# Designing a nanobody against a helix end and chain terminus of a nucleotide hydrolase

Where a helix ends, backbone carbonyls are left without their usual partners, often beside hydrophobic side chains. A binder covering such a surface must replace the hydrogen bonds of the water it displaces while still fitting the nonpolar parts. That was the problem at this site on 2'-deoxynucleoside 5'-phosphate N-hydrolase 1 from Candidatus Thorarchaeota. All structures and outcomes here were computed, not measured, and real binding may differ.

Target: MKKARIYWANALFSDADRKFNEVSVERVRAEGHTIFLPQEAFKDDADPTNEEIFRIDTQDLQSSDIVVACLDQFPIDSGVACEIGVAYASSIPVIGLYTDIRSNRKGPGRMYKNQYVLGAIEVNGEIVESIEELIKAIPKYL

Starting nanobody: EVQLVESGGGVVQPGGSLRLSCVASRIRVSLSTQAWYRQTPGNQRDWLATILLRGKTVYADSVKGRFTVSRDNAKNTVYLQMNSLRPEDTALYYCRDNLYKYWGQGTLVTVSS

Co-folded model of the target and the binder:
């Protein structure tokens, strides 16, 4: 199985976000993939500027084989949306991860994700609804 | 209404070759990613090959070296060249565009002596 260098794009502000990232990333790492997870890049004694965060994260994103972008925030986290745009412009496939149980529902009154952001993913990637689906999708884009 | 129409299937002996076509209408194949899948009765569709937006190709291990996906933007068509066919390649073959998520009827490939 071919192994990927992956940039993990998700919100990291709440305790729930950070725990989701930790658990999810470990499941994907167990398949042999290398993952850059932004919350691991800066430790307690760091106080990086906005520019430093952007440069470090973008450098790792642009050297990655795949971006995994979590879409569970409503609206989609603005940093994640920006990273999806950078991935598109860099010709790096994006696999969108949308684990919200409402993701399979269509019709009036359903929560829509921003169509421009979804389009930027889907022209060069796909959206999956679980970590298991993510693991299966990764080889399709290496 | 977006349409992706598969064709080129048929009966072929083991070791033979076939070229499948997937003609798109109402979308431009050059602006998206496409993939080929196949399905045998009672089973899920198996991914075979992807051609990415900028033309990079990726293959499942089961077909690597034997199958080649390509895209002709002027004809709005995606191809699957299948060489060294084996009986286990017998299946209904589908193409899929990442933006158009519905399956067509597919094209049947039968590999038998």
């Amino acid at each position: 199985m071919k192994k990927a260098r992956i940039y993990w794009a998700n919100a990291l502000f709440s305790d729930a976000d950070r725990k989701f990232n930790e658990v999810s990333v470990e499941r994907v790492r167990a398949e042999g993939h290398t993952i850059f997870l932004p919350q691991e890049a800066f430790k307690d004694d760091a106080d990086p500027t906005n520019e430093e965060i952007f440069r470090i994260d973008t450098q790792d994103l642009q050297s990655s084989d795949i971006v995994v972008a979590c879409l569970d925030q409503f609206p989609i986290d603005s940093g994640v949306a920006c990273e999806i745009g950078v991935a598109y412009a860099s010709s790096i496939p994006v696999i969108g991860l949308y684990t919200d149980i409402r993701s399979n529902r269509k019709g009036p009154g359903r929560m829509y994700k921003n169509q421009y952001v979804l389009g930027a993913i889907e022209v060069n990637g796909e959206i999956v609804e679980s970590i298991e689906e993510l693991i299966k999708a990764i080889p399709k884009y290496l | 209404e977006v349409q992706l129409v598969e064709s080129g299937g048929g009966v072929v002996q083991p070791g033979g070759s076939l070229r499948l076509s997937c003609v798109a209408s109402r979308i431009r194949v050059s602006l998206s990613t496409q993939a080929w899948y196949r399905q045998t009765p009672g089973n899920q569709r198996d991914w075979l090959a992807t051609i990415l937006l900028r033309g990079k190709t990726v293959y499942a291990d089961s077909v690597k070296g034997r199958f080649t996906v390509s895209r002709d933007n002027a004809k709005n068509t995606v191809y699957l060249q299948m060489n060294s066919l084996r009986p286990e390649d017998t299946a209904l073959y589908y193409c899929r565009d990442n933006l158009y998520k519905y399956w067509g009827q597919g094209t049947l490939v039968t590999v038998s002596s």

Residues are numbered sequentially along each chain, not by an antibody scheme. In the starting model, the nanobody's Thr33, Leu53, Asn98, Leu99 and Lys101 engaged target Glu122 to Gly125, where a helix gives way to a strand. Its Trp47, Thr50, Leu52, Lys56 and Val58 met the target's C-terminal Lys140, Tyr141 and Leu142, while its Arg54 reached target Ser91. Each variant was built on and compared with the incumbent, the best design up to that point.

## Around target Tyr141 and Val123

The first variant, L52I with Y102F, gave a large predicted loss. Leu52 in CDR2 had packed against target Tyr141, whereas Tyr102 in CDR3 had no consistent contact. The variant could not be placed with confidence, so there were no new contacts to read. Isoleucine branches closer to the backbone and may have fitted the ring poorly, though Y102F could also have contributed.

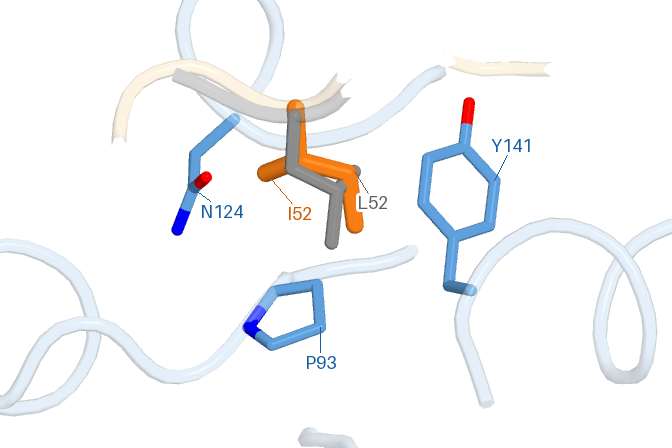
L52I near target Pro93, Asn124 and Tyr141, with the old side chain gray, the new one orange and target residues blue. Only one of the repeated predictions is pictured each time, with dashes for its possible hydrogen bonds; the text follows the consensus of the predictions, so the two can differ.

With L52M and L99F, predicted affinity was lower. Leu99 in CDR3 had rested on target Glu122 and Val123, and again no reliable pose emerged. Both replacements were hydrophobic, suggesting that shape mattered at one position or both: methionine is longer and more flexible than leucine, and phenylalanine bulkier.

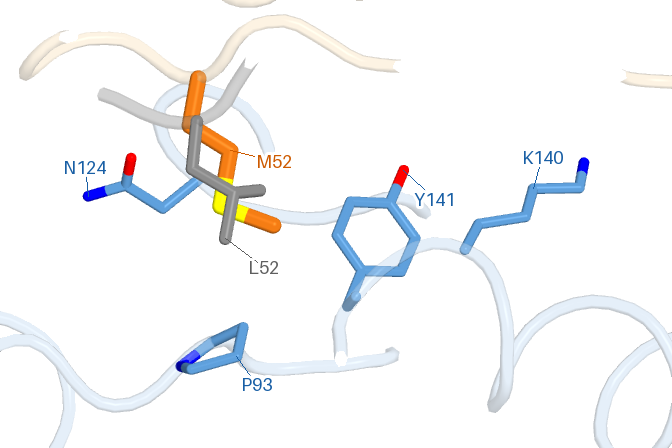
L52M beside target Pro93, Asn124, Lys140 and Tyr141.

S32Y with L99K was far inferior by the score. Ser32 in CDR1 had only grazed target Glu122 and Val123. Lysine near a glutamate looks attractive, but the binding mode became uncertain and no salt bridge could be established. A tyrosine ring at 32 may simply have been too large.

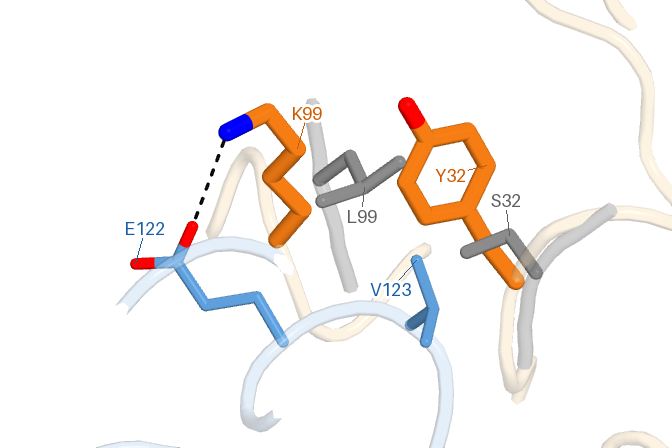
L99K and S32Y with target Glu122 and Val123.

Pairing L31K with L52F lowered predicted affinity sharply. Leu31 in CDR1 had scarcely reached target Val123, while Leu52 had the firmer contact with Tyr141. Phenylalanine might have stacked on that tyrosine, but no trustworthy pose supported the idea. Every replacement of Leu52 had now lost, although always alongside another mutation.

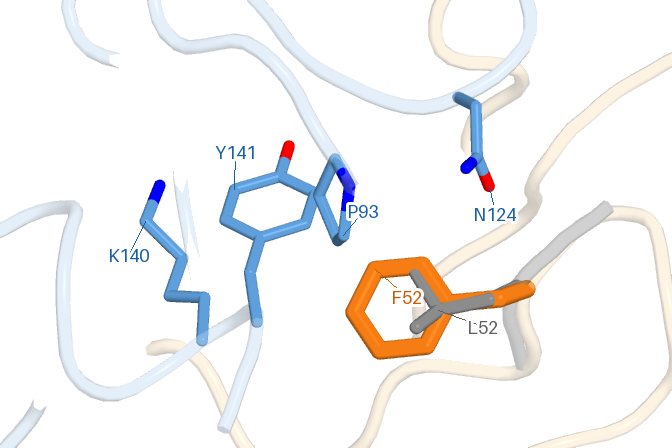
L52F, with the variant laid onto the earlier design's pose, near target Pro93, Asn124, Lys140 and Tyr141.

## The target's C-terminus and Glu122

Q34M and V58N together produced a large predicted loss. Gln34 in CDR1 had no stable target contact, but Val58 in CDR2 had lain against target Lys140, Tyr141 and Leu142. The complex was too uncertain to show whether asparagine failed to replace that packing or methionine disturbed the loop. The starting design remained the incumbent.

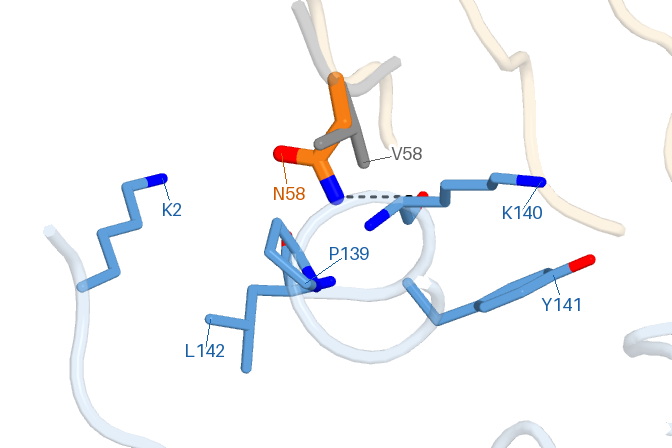
V58N beside target Lys2 and Pro139 to Leu142.

The variant carrying S32G and L99H was superior by the score and became the incumbent. His99 packed against target Glu122 and hydrogen-bonded to it, where leucine had offered only nonpolar contact. Gly32 merely brushed Val123, and the salt bridge from nanobody Lys101 to Glu122 disappeared. An imidazole can both cover a glutamate's carbon chain and donate to its carboxylate, but the backbone freedom of glycine may also have helped.

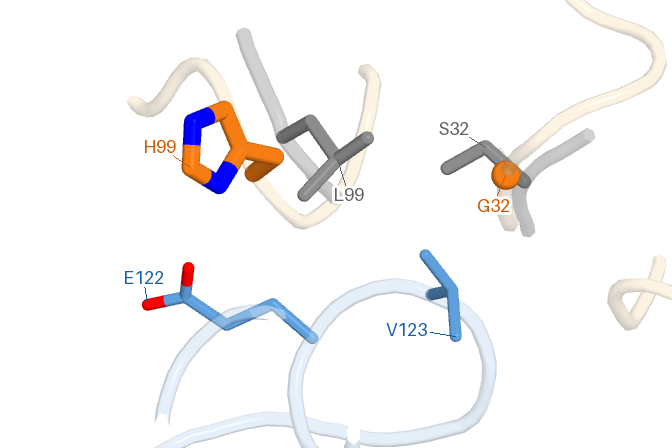
L99H and S32G with target Glu122 and Val123.

Adding L31Q and V58S brought a predicted gain, and both were carried forward. Gln31 stayed as marginal to target Val123 as leucine had been. Ser58, however, exchanged valine's packing for hydrogen bonds to the backbone of target Lys140 and Leu142. A short hydroxyl side chain suits the unpaired backbone groups at a helix end, making serine the likelier contributor, though it was not tested alone.

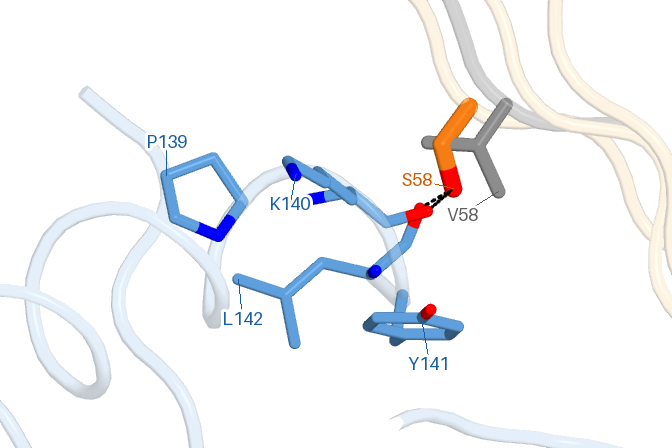
V58S against target Pro139, Lys140, Tyr141 and Leu142.

## The helix-to-strand junction and its neighbours

For T33I with L53Y, predicted affinity was much lower. Thr33 in CDR1 had hydrogen-bonded to the backbone of target Val123 through both its main chain and its side chain. Ile33 only packed against Val123, Asn124 and Gly125. In CDR2, Leu53 had nestled against target Tyr88, Val123 and Asn124, with a main-chain hydrogen bond to Asn124, whereas Tyr53 just skimmed Tyr88 and Val123. Both positions had lost polar anchors, probably compounding the damage.

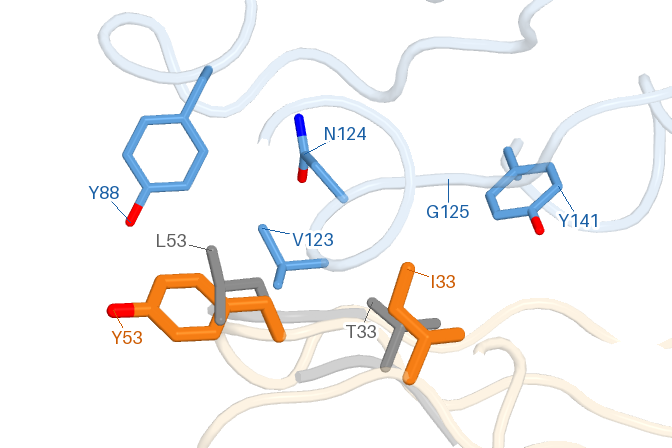
T33I and L53Y among target Tyr88, Val123, Asn124, Gly125 and Tyr141.

S58G combined with H99L was far inferior by the score. Gly58 lost serine's hydrogen bonds and hardly reached target Leu142. Nearby, framework Trp47 lost its packing on target Pro139, and Thr50 its bond to the Lys140 backbone. Leu99 still touched Glu122 without hydrogen-bonding, and the Lys101 salt bridge returned. The losses clustered at the target's C-terminus, suggesting that Ser58 had helped seat that whole edge.

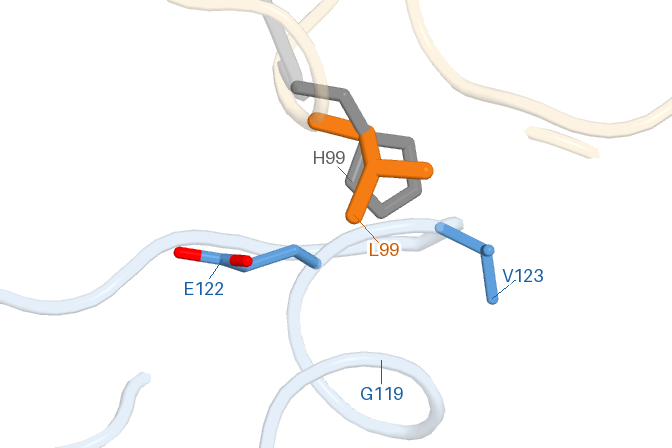
H99L near target Gly119, Glu122 and Val123.

Q31L with H99V left predicted affinity essentially unchanged, and the incumbent stayed. Leu31 was still peripheral. Val99 packed on target Glu122 and Val123, and Lys101 again paired with Glu122, perhaps compensating for histidine's missing hydrogen bond. His99 thus appeared replaceable, which pointed further toward position 58 in the preceding loss.

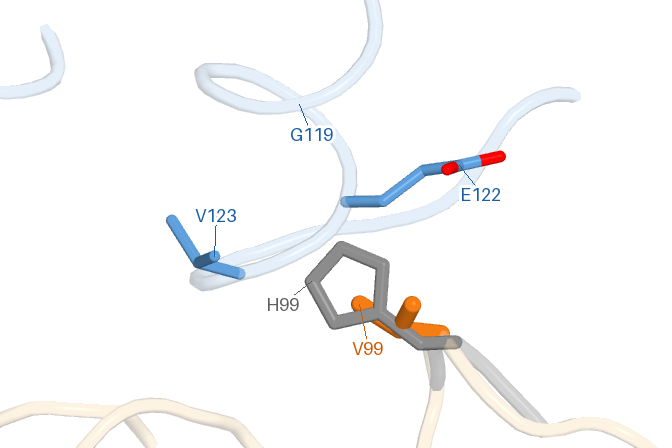
H99V near target Gly119, Glu122 and Val123.

A large predicted loss followed T33Q and L53H. The model no longer settled on a pose, leaving the bonds to target Val123 and Asn124 unaccounted for. Glutamine can donate hydrogen bonds but probably reached too far to mimic threonine, and histidine put a polar ring where leucine had met Tyr88 and Val123.

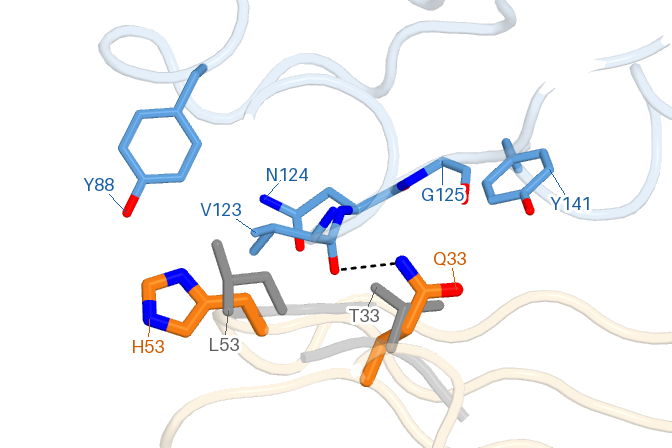
T33Q and L53H among target Tyr88, Val123, Asn124, Gly125 and Tyr141.

The conservative pair L53I and S58A was inferior by the score. Ile53 kept the main-chain bond to target Asn124 and the packing on Val123 and Asn124, but lost Tyr88. Ala58, lacking a hydroxyl, made only glancing contact with target Pro139 to Leu142. Either the shorter reach of isoleucine or the missing hydrogen bonds could have explained the decline.

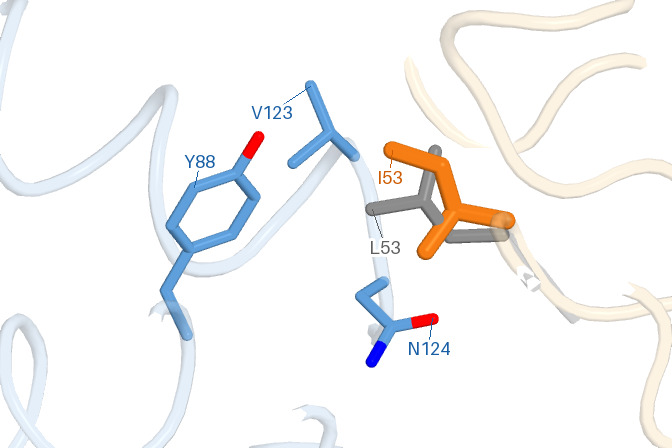
L53I beside target Tyr88, Val123 and Asn124.

Predicted affinity was far lower with L53F and N98G. Asn98 in CDR3 had hydrogen-bonded to the backbone of target Gly125 and to Tyr141, linking the two halves of the site. Glycine had no amide side chain to do this, and phenylalanine may have crowded leucine's place beside Tyr88. Without a dependable pose, these possibilities remained open.

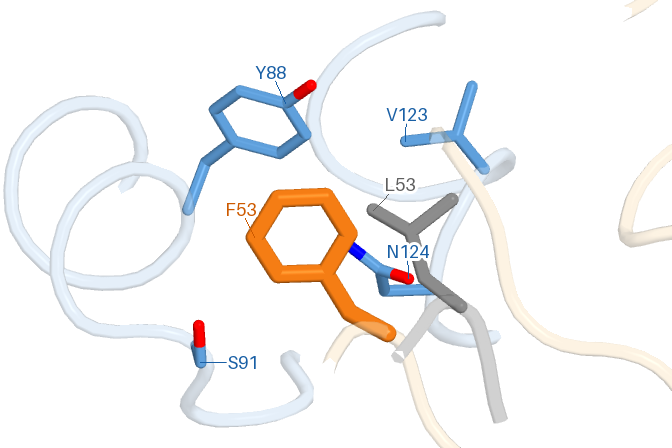
L53F near target Tyr88, Ser91, Val123 and Asn124.

## Threonines facing the target backbone

T50Y with K56S resulted in a large predicted loss. In CDR2, Thr50 had bonded to the backbone of target Lys140. Lys56, initially bonded to the Leu142 backbone, by now only grazed Tyr141 and Leu142. The variant had no convincing placement, plausibly because tyrosine held its hydroxyl too far out and its ring needed more room.

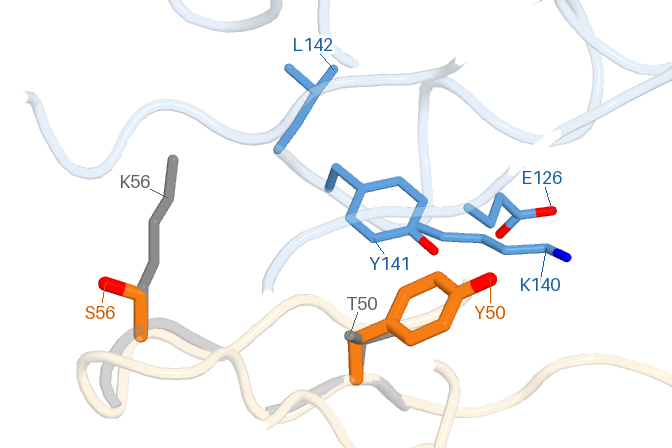
T50Y and K56S, with the variant laid onto the earlier design's pose, near target Glu126, Lys140, Tyr141 and Leu142.

The variant with T33S and K56D was much inferior by the score. Ser33 kept the main-chain bond to target Val123 and packed on Asn124, but lost the side-chain bond, perhaps because threonine's methyl had oriented the hydroxyl. Asp56 made no lasting contact and may have been repelled by the target's terminal carboxylate. Nanobody Leu53 gained packing on target Ser91, but Arg54 lost its hydrogen bond there and Trp47 lost Pro139.

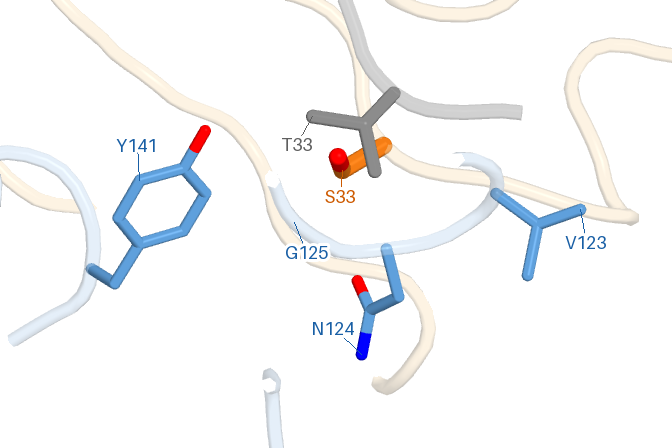
T33S with target Val123, Asn124, Gly125 and Tyr141.

## What the target asks of a binder

The best design carried L31Q, S32G, V58S and L99H. Its predicted affinity was much higher than that of the start, and its modelled interface was moderately confident.

Final nanobody: EVQLVESGGGVVQPGGSLRLSCVASRIRVSQGTQAWYRQTPGNQRDWLATILLRGKTSYADSVKGRFTVSRDNAKNTVYLQMNSLRPEDTALYYCRDNHYKYWGQGTLVTVSS

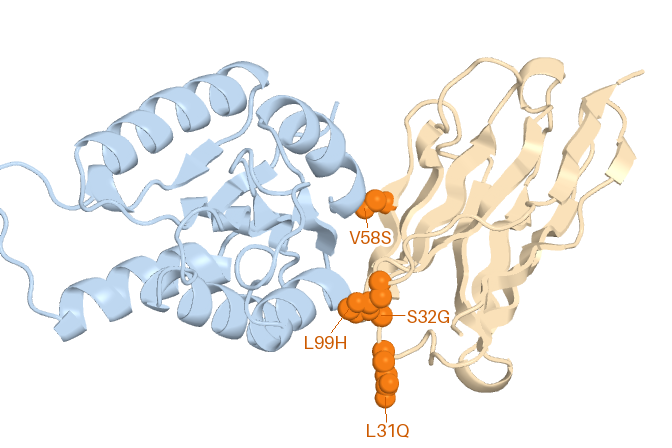
The final complex, with the target pale blue, the nanobody pale orange and side chains that differ from the start as orange spheres.

The predictions favored short polar side chains aimed at the target's backbone: Thr33 at Val123, Thr50 at Lys140, Ser58 at Lys140 and Leu142, and Asn98 at Gly125, with a further bond to Tyr141. Between them, they favored leucine at nanobody 52 against Tyr141 and at 53 against Tyr88, Val123 and Asn124. Nanobody Trp47 and Arg54, never mutated, flanked the site. Target Glu122 had a polar partner in the best designs, either His99 or, with valine at 99, Lys101.

Mutations always came in pairs, so individual preferences remained inferences. With that caveat, the predictions argued against aromatic rings at nanobody 32, 50, 52 and 53, against replacing Thr33 or Leu52 even conservatively, against aspartate at 56, and against removing the hydroxyl of Ser58 or the amide of Asn98.